# Mutations at the interface of an antibody Fv and a Treponema GyrI-like protein

The target was a GyrI-like small molecule binding domain-containing protein from Treponema, possibly a single domain of it: MAGYDCTDKQKAETFGLSVMHIPEAEYAVVQLKGPVPDCIHQGWKYVMDTFFPEQGYRHAGTPDFEVYKEGDMYDKNYNMELWVPIIKE

The starting binder was an antibody Fv: VH: QVQLQESGAELMKPGASVKLSCKTSGYIFTSKLVEWLKQRPGHGLEWVGEINIVNGQSKYNEKFKGRATFTADTSSNMAYMQLSSLTTEDSAIYYCAREDYRLPFTLAYWGQGTSVTVSS VL: DIVMTQSPSSLSVSAGEKVTLSCKSSQSLYYDFDNVYLLAWYQQKPGQAPKLLIYGASTRYSGVPDRFTGSGSGTDFTLTISSVQAEDLAVYYCQNSDSTSPTFGAGTKLELK

Residues are numbered sequentially along each chain, and binder residues are marked heavy or light. The site on the target combined a helical face, including P37, I40, H41, W44 and K45, with strand residues H59 and E66 and loop residues such as D64, Y68, M73 and Y74. Heavy CDR-H3 and light CDR-L1 met the helical face, while heavy CDR-H1 and CDR-H2 lay along the strands and loops.

All structures were computed, and every effect comes from comparing predicted interfaces, without any measurement. Each candidate was built on and compared with the template, the best design up to that point.

## Heavy L33→S

Heavy L33→S, in CDR-H1, was predicted to destabilize the complex greatly. The leucine had rested against target V36, Y68 and M73, and with serine no reliable binding arrangement emerged. A small polar side chain probably cannot cover this hydrophobic patch.

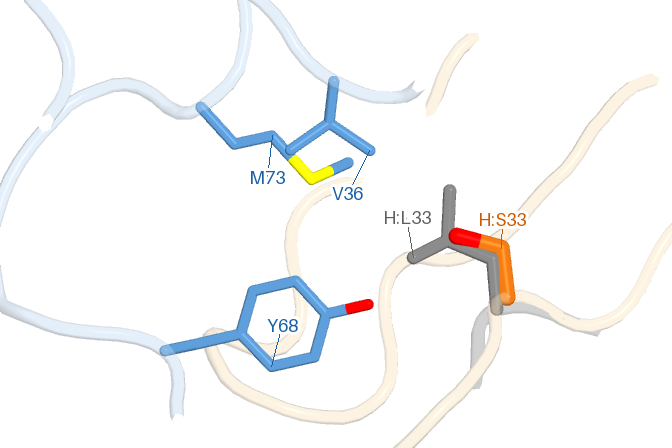
Heavy L33→S, superimposed on the template's pose near target V36, Y68 and M73, with the old side chain gray, the new one orange and target residues blue. Here and below, any dashes link polar atoms that lie close in one sampled model; the text counts only contacts that most of the models share.

## Heavy L103→Q / light D34→E

Computed binding fell sharply with heavy L103→Q / light D34→E. Both original residues had hydrogen-bonded to target H41, the leucine through its backbone. The glutamine made no consistent contact, and the longer glutamate touched only target K45. Heavy Y101 and P104 also lost contacts with H41, suggesting a general loosening around this histidine, though neither mutation could be blamed alone.

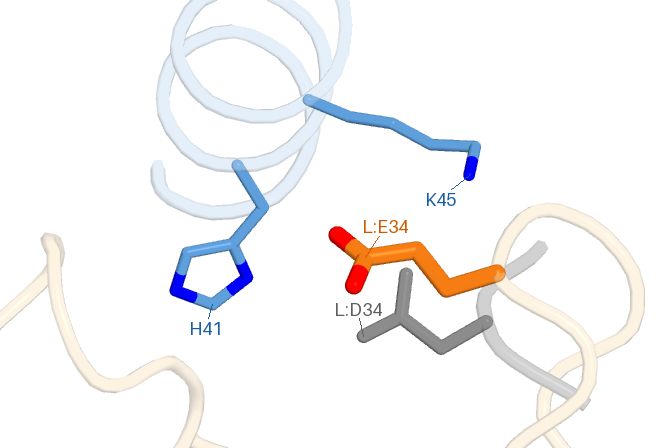
Light D34→E beside target H41 and K45.

## Heavy R102→K

The calculation disfavored heavy R102→K in CDR-H3. Lysine preserved the packing against target W44 and the salt bridge to D64, but the hydrogen bonds to target H59 and H41 disappeared. Charge alone seemed insufficient here, perhaps because arginine's branched guanidinium group can serve several partners at once.

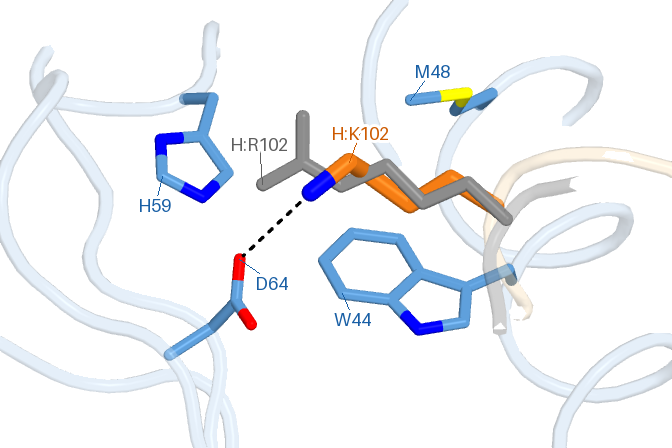
Heavy R102→K among target W44, M48, H59 and D64.

## Light D34→W

Light D34→W, in CDR-L1, left computed binding essentially unchanged, and the template was retained. Aspartate had hydrogen-bonded to target H41 and lain against H41 and K45. Tryptophan bonded to the H41 backbone and packed against K45 and M48. Its ring NH and broad surface may have compensated for the acid, so a negative charge was evidently dispensable.

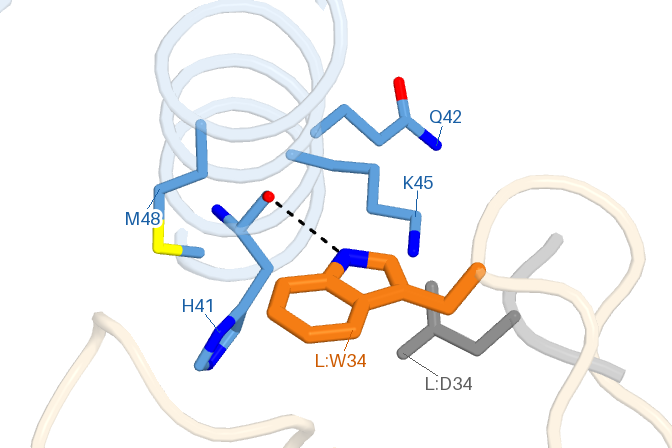
Light D34→W with target H41, Q42, K45 and M48.

## Heavy P104→E

Heavy P104→E was neutral in the calculation and was not carried forward. The CDR-H3 proline had packed against target H41, whereas glutamate only grazed H41 and K45. Heavy R102 also lost its salt bridge to target D64, and heavy L103 its bond to H41. The contacts do not explain why these losses were tolerated.

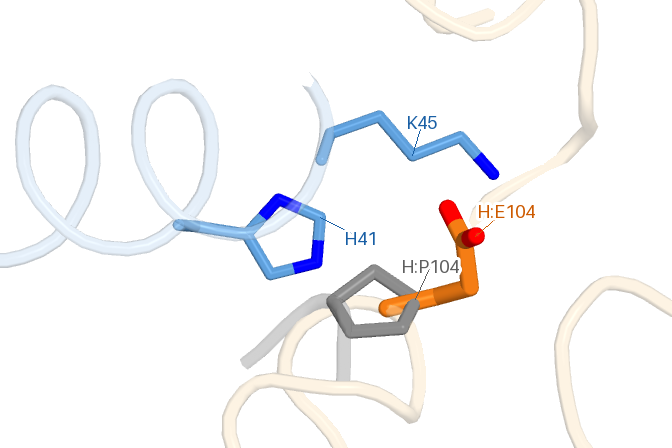
Heavy P104→E near target H41 and K45.

## Heavy K32→H / heavy F105→L

The pair heavy K32→H / heavy F105→L was strongly disfavored by the calculation. Lysine had formed salt bridges with target D64 and E66; histidine, usually uncharged, kept only packing and a hydrogen bond with E66. Phenylalanine had covered target P37, D38 and H41, while the smaller leucine reached only P37. Either loss could have been responsible.

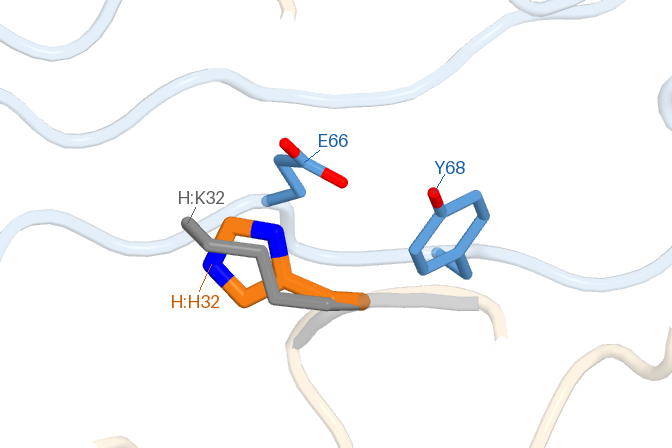
Heavy K32→H near target E66 and Y68, with the earlier binder superimposed on the new pose.

## Heavy Y101→F / light Y31→H

Computed binding went down with heavy Y101→F / light Y31→H. Phenylalanine kept the tyrosine's contacts with target P37, I40, H41 and E66. The light-chain histidine, however, no longer packed against target H41 or bonded to Q42. This hints at a cost in the light chain, but the mutations were not separated, and heavy S31 also lost its hold on target E66 and Y68.

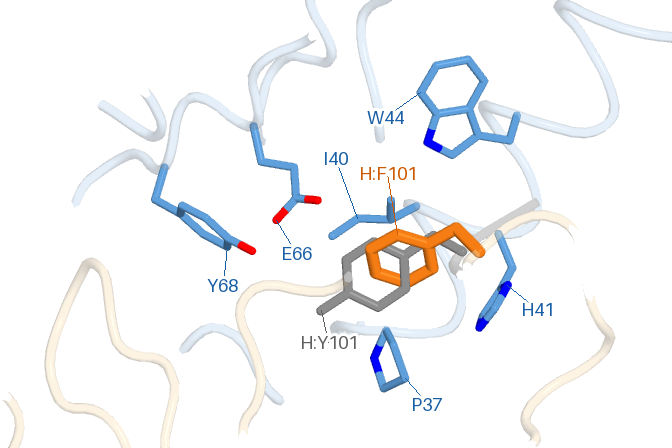
Heavy Y101→F surrounded by target P37, I40, H41, W44, E66 and Y68.

## Heavy R102→M

Heavy R102→M was predicted to destabilize the complex. Methionine still lay against target W44 but made none of arginine's polar contacts with H41, H59 or D64. Together with the lysine result, this suggested that in this template neither a long chain nor a positive charge could replace the guanidinium group.

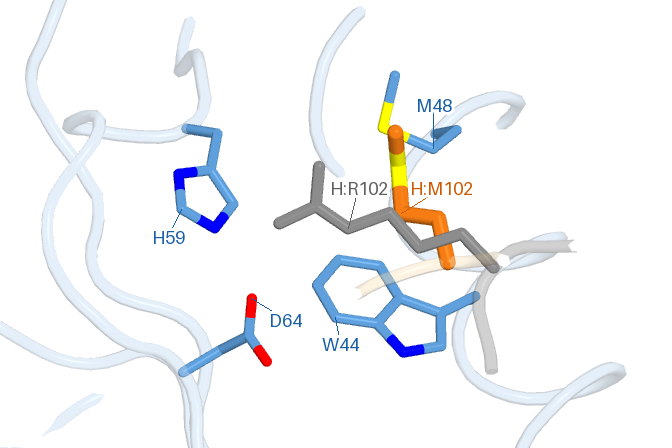
Heavy R102→M among target W44, M48, H59 and D64.

## Heavy Q57→W / heavy R102→T

A large drop in computed binding followed heavy Q57→W / heavy R102→T. The CDR-H2 glutamine had hydrogen-bonded to target D72 and the M73 backbone, and short threonine was unlikely to reach the arginine's partners. The candidate could not be placed reliably on the target. Since other replacements of heavy R102 were already disfavored, the tryptophan's own effect remained unknown.

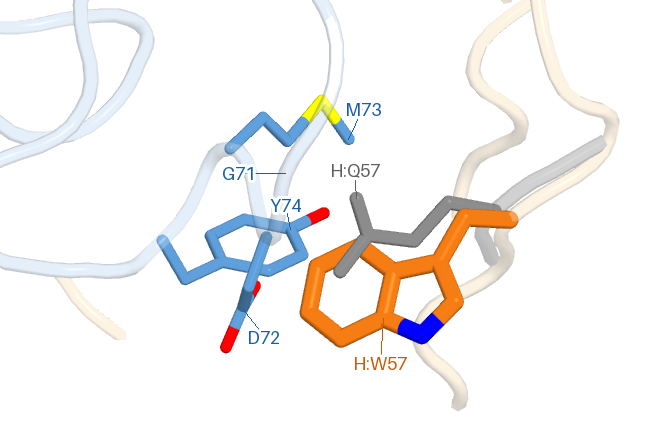
Heavy Q57→W, superimposed on the template's pose beside target G71, D72, M73 and Y74.

## Heavy Y27→D / light D34→L

The calculation heavily disfavored heavy Y27→D / light D34→L, and the binding geometry became uncertain. The tyrosine had only brushed target M20, although it may have supported the shape of CDR-H1. Leucine lacks the side-chain hydrogen bonding that both aspartate and tryptophan had offered target H41. Both explanations remained possible.

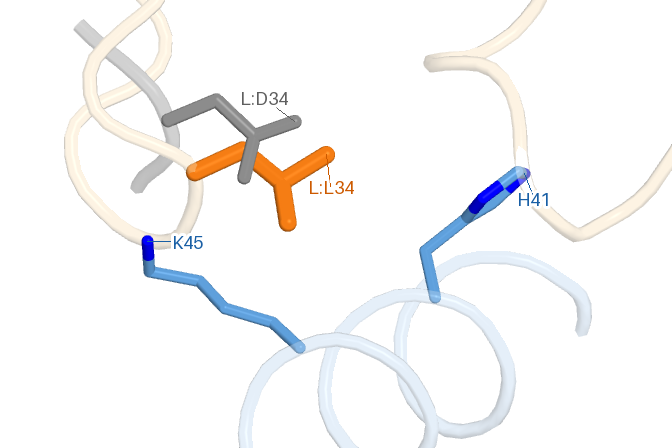
Light D34→L beside target H41 and K45.

## Heavy S31→G

Heavy S31→G was predicted to stabilize the complex, and this candidate became the template. Serine had packed against target F65 and E66 and hydrogen-bonded to E66 and Y68, whereas glycine scarcely reached E66. The surrounding CDR-H1 contacts changed as well: heavy I28 moved from target F65 to T62, heavy F29 gained packing against W44 and H59, and heavy K32 gave up its salt bridge to D64. Glycine's small size and backbone freedom probably let the loop settle differently, outweighing the lost bonds.

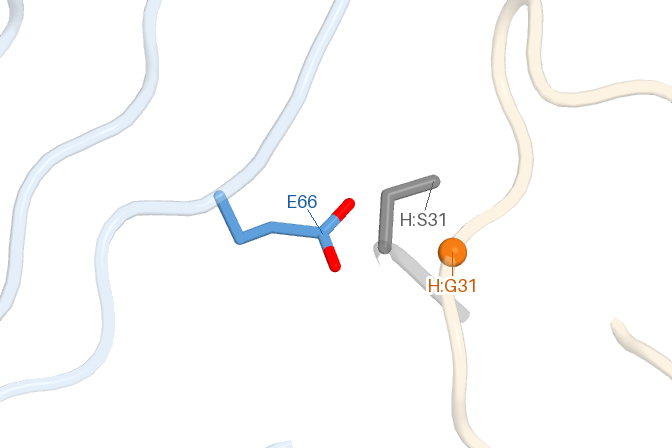
Heavy S31→G near target E66, with the earlier binder superimposed on the new pose.

## Light D34→R

On the template carrying heavy G31, light D34→R was predicted to destabilize the complex severely. Aspartate had engaged target H41 and K45, but arginine yielded no dependable pose. Since bulky tryptophan had been tolerated earlier, repulsion from K45 was a likelier cause than size.

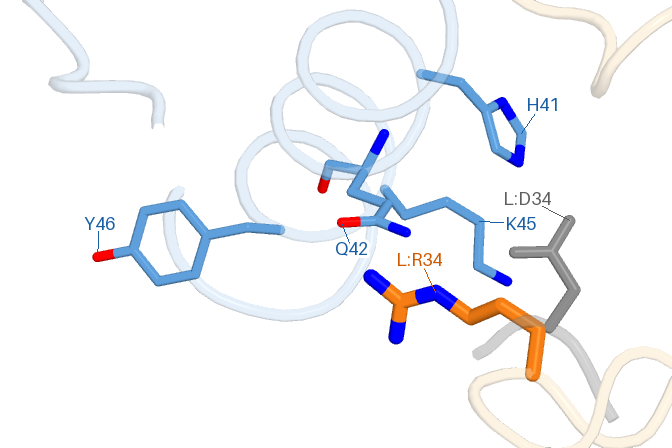
Light D34→R, superimposed on the template's pose near target H41, Q42, K45 and Y46.

## Heavy E99→M / heavy Y101→W

Computed binding went up with heavy E99→M / heavy Y101→W, and both CDR-H3 mutations joined heavy G31 in the template. Glutamate had hardly touched target P37, whereas methionine packed against it, a plausible match of nonpolar surfaces. Tryptophan kept the tyrosine's packing against target I40 and W44 and its backbone bond to H41, while adding contact with P37 and packing and a hydrogen bond with E66. The larger ring may have filled the space between helix and strand more completely, but the credit belonged to the pair.

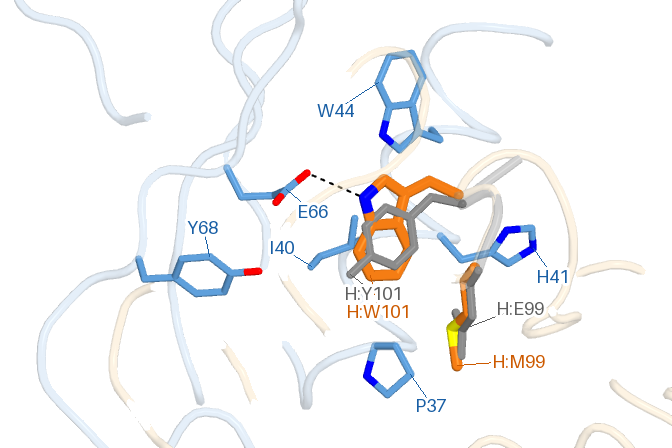
Heavy E99→M / heavy Y101→W with target P37, I40, H41, W44, E66 and Y68.

## Heavy K59→T

Heavy K59→T, in CDR-H2, was disfavored by the calculation. Both side chains packed against target Y74, but with threonine, heavy E50 lost its own packing there. The longer lysine may have helped position that glutamate, although gains by heavy K32 and L33 left the explanation incomplete.

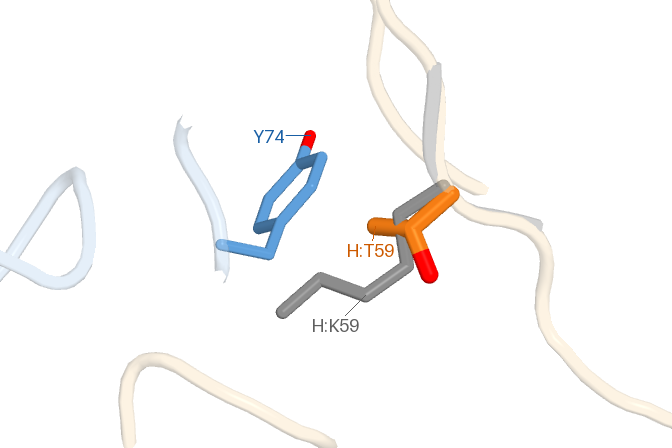
Heavy K59→T against target Y74.

## Heavy F29→L / heavy N52→Y

With heavy F29→L / heavy N52→Y, computed binding went down. Tyrosine extended the asparagine's contacts with target Y68 and M73 to V36 and Y74. Leucine, however, lost phenylalanine's packing against target W44 and H59 and its backbone bond to D64, and heavy Y27 also released D64. Loosening of CDR-H1 may have outweighed the added surface, though neither mutation was tested alone.

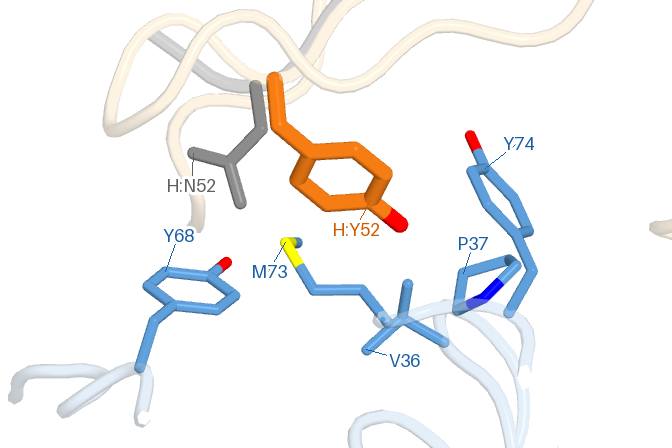
Heavy N52→Y among target V36, P37, Y68, M73 and Y74.

## The resulting design

The best design carried heavy S31→G / E99→M / Y101→W, and its computed binding was far above that of the starting Fv, with a confidently predicted interface: VH: QVQLQESGAELMKPGASVKLSCKTSGYIFTGKLVEWLKQRPGHGLEWVGEINIVNGQSKYNEKFKGRATFTADTSSNMAYMQLSSLTTEDSAIYYCARMDWRLPFTLAYWGQGTSVTVSS VL: DIVMTQSPSSLSVSAGEKVTLSCKSSQSLYYDFDNVYLLAWYQQKPGQAPKLLIYGASTRYSGVPDRFTGSGSGTDFTLTISSVQAEDLAVYYCQNSDSTSPTFGAGTKLELK

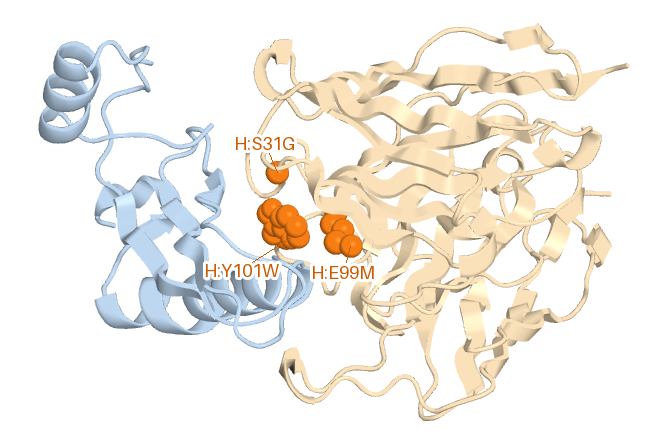
The final complex, with the target pale blue, the binder pale orange and side chains that differ from the start shown as orange spheres.

## What the predictions favor at this site

The predictions favored broad nonpolar coverage of the target's helical face. Heavy M99, W101 and F105 converged on target P37, with the tryptophan also reaching I40 and W44 and donating a hydrogen bond to E66. Target H41 was held by the CDR-H3 backbone and light D34, and target Q42 by light Y31. In CDR-H1, glycine was preferred at heavy 31, accompanied by aromatic heavy F29 against target W44 and H59. Around target M73 and Y74, the best design kept heavy E50, N52, Q57 and the long side chain of K59.

The calculations argued against serine at heavy 33, threonine at heavy 59 and arginine at light 34, next to target K45. Arginine was preferred at heavy 102 in the starting template, although it finally touched only target M48, so its role may depend on the surrounding loops. More contacts at one residue did not ensure better predicted binding, and each mutation had to be judged along with the changes in its neighbours.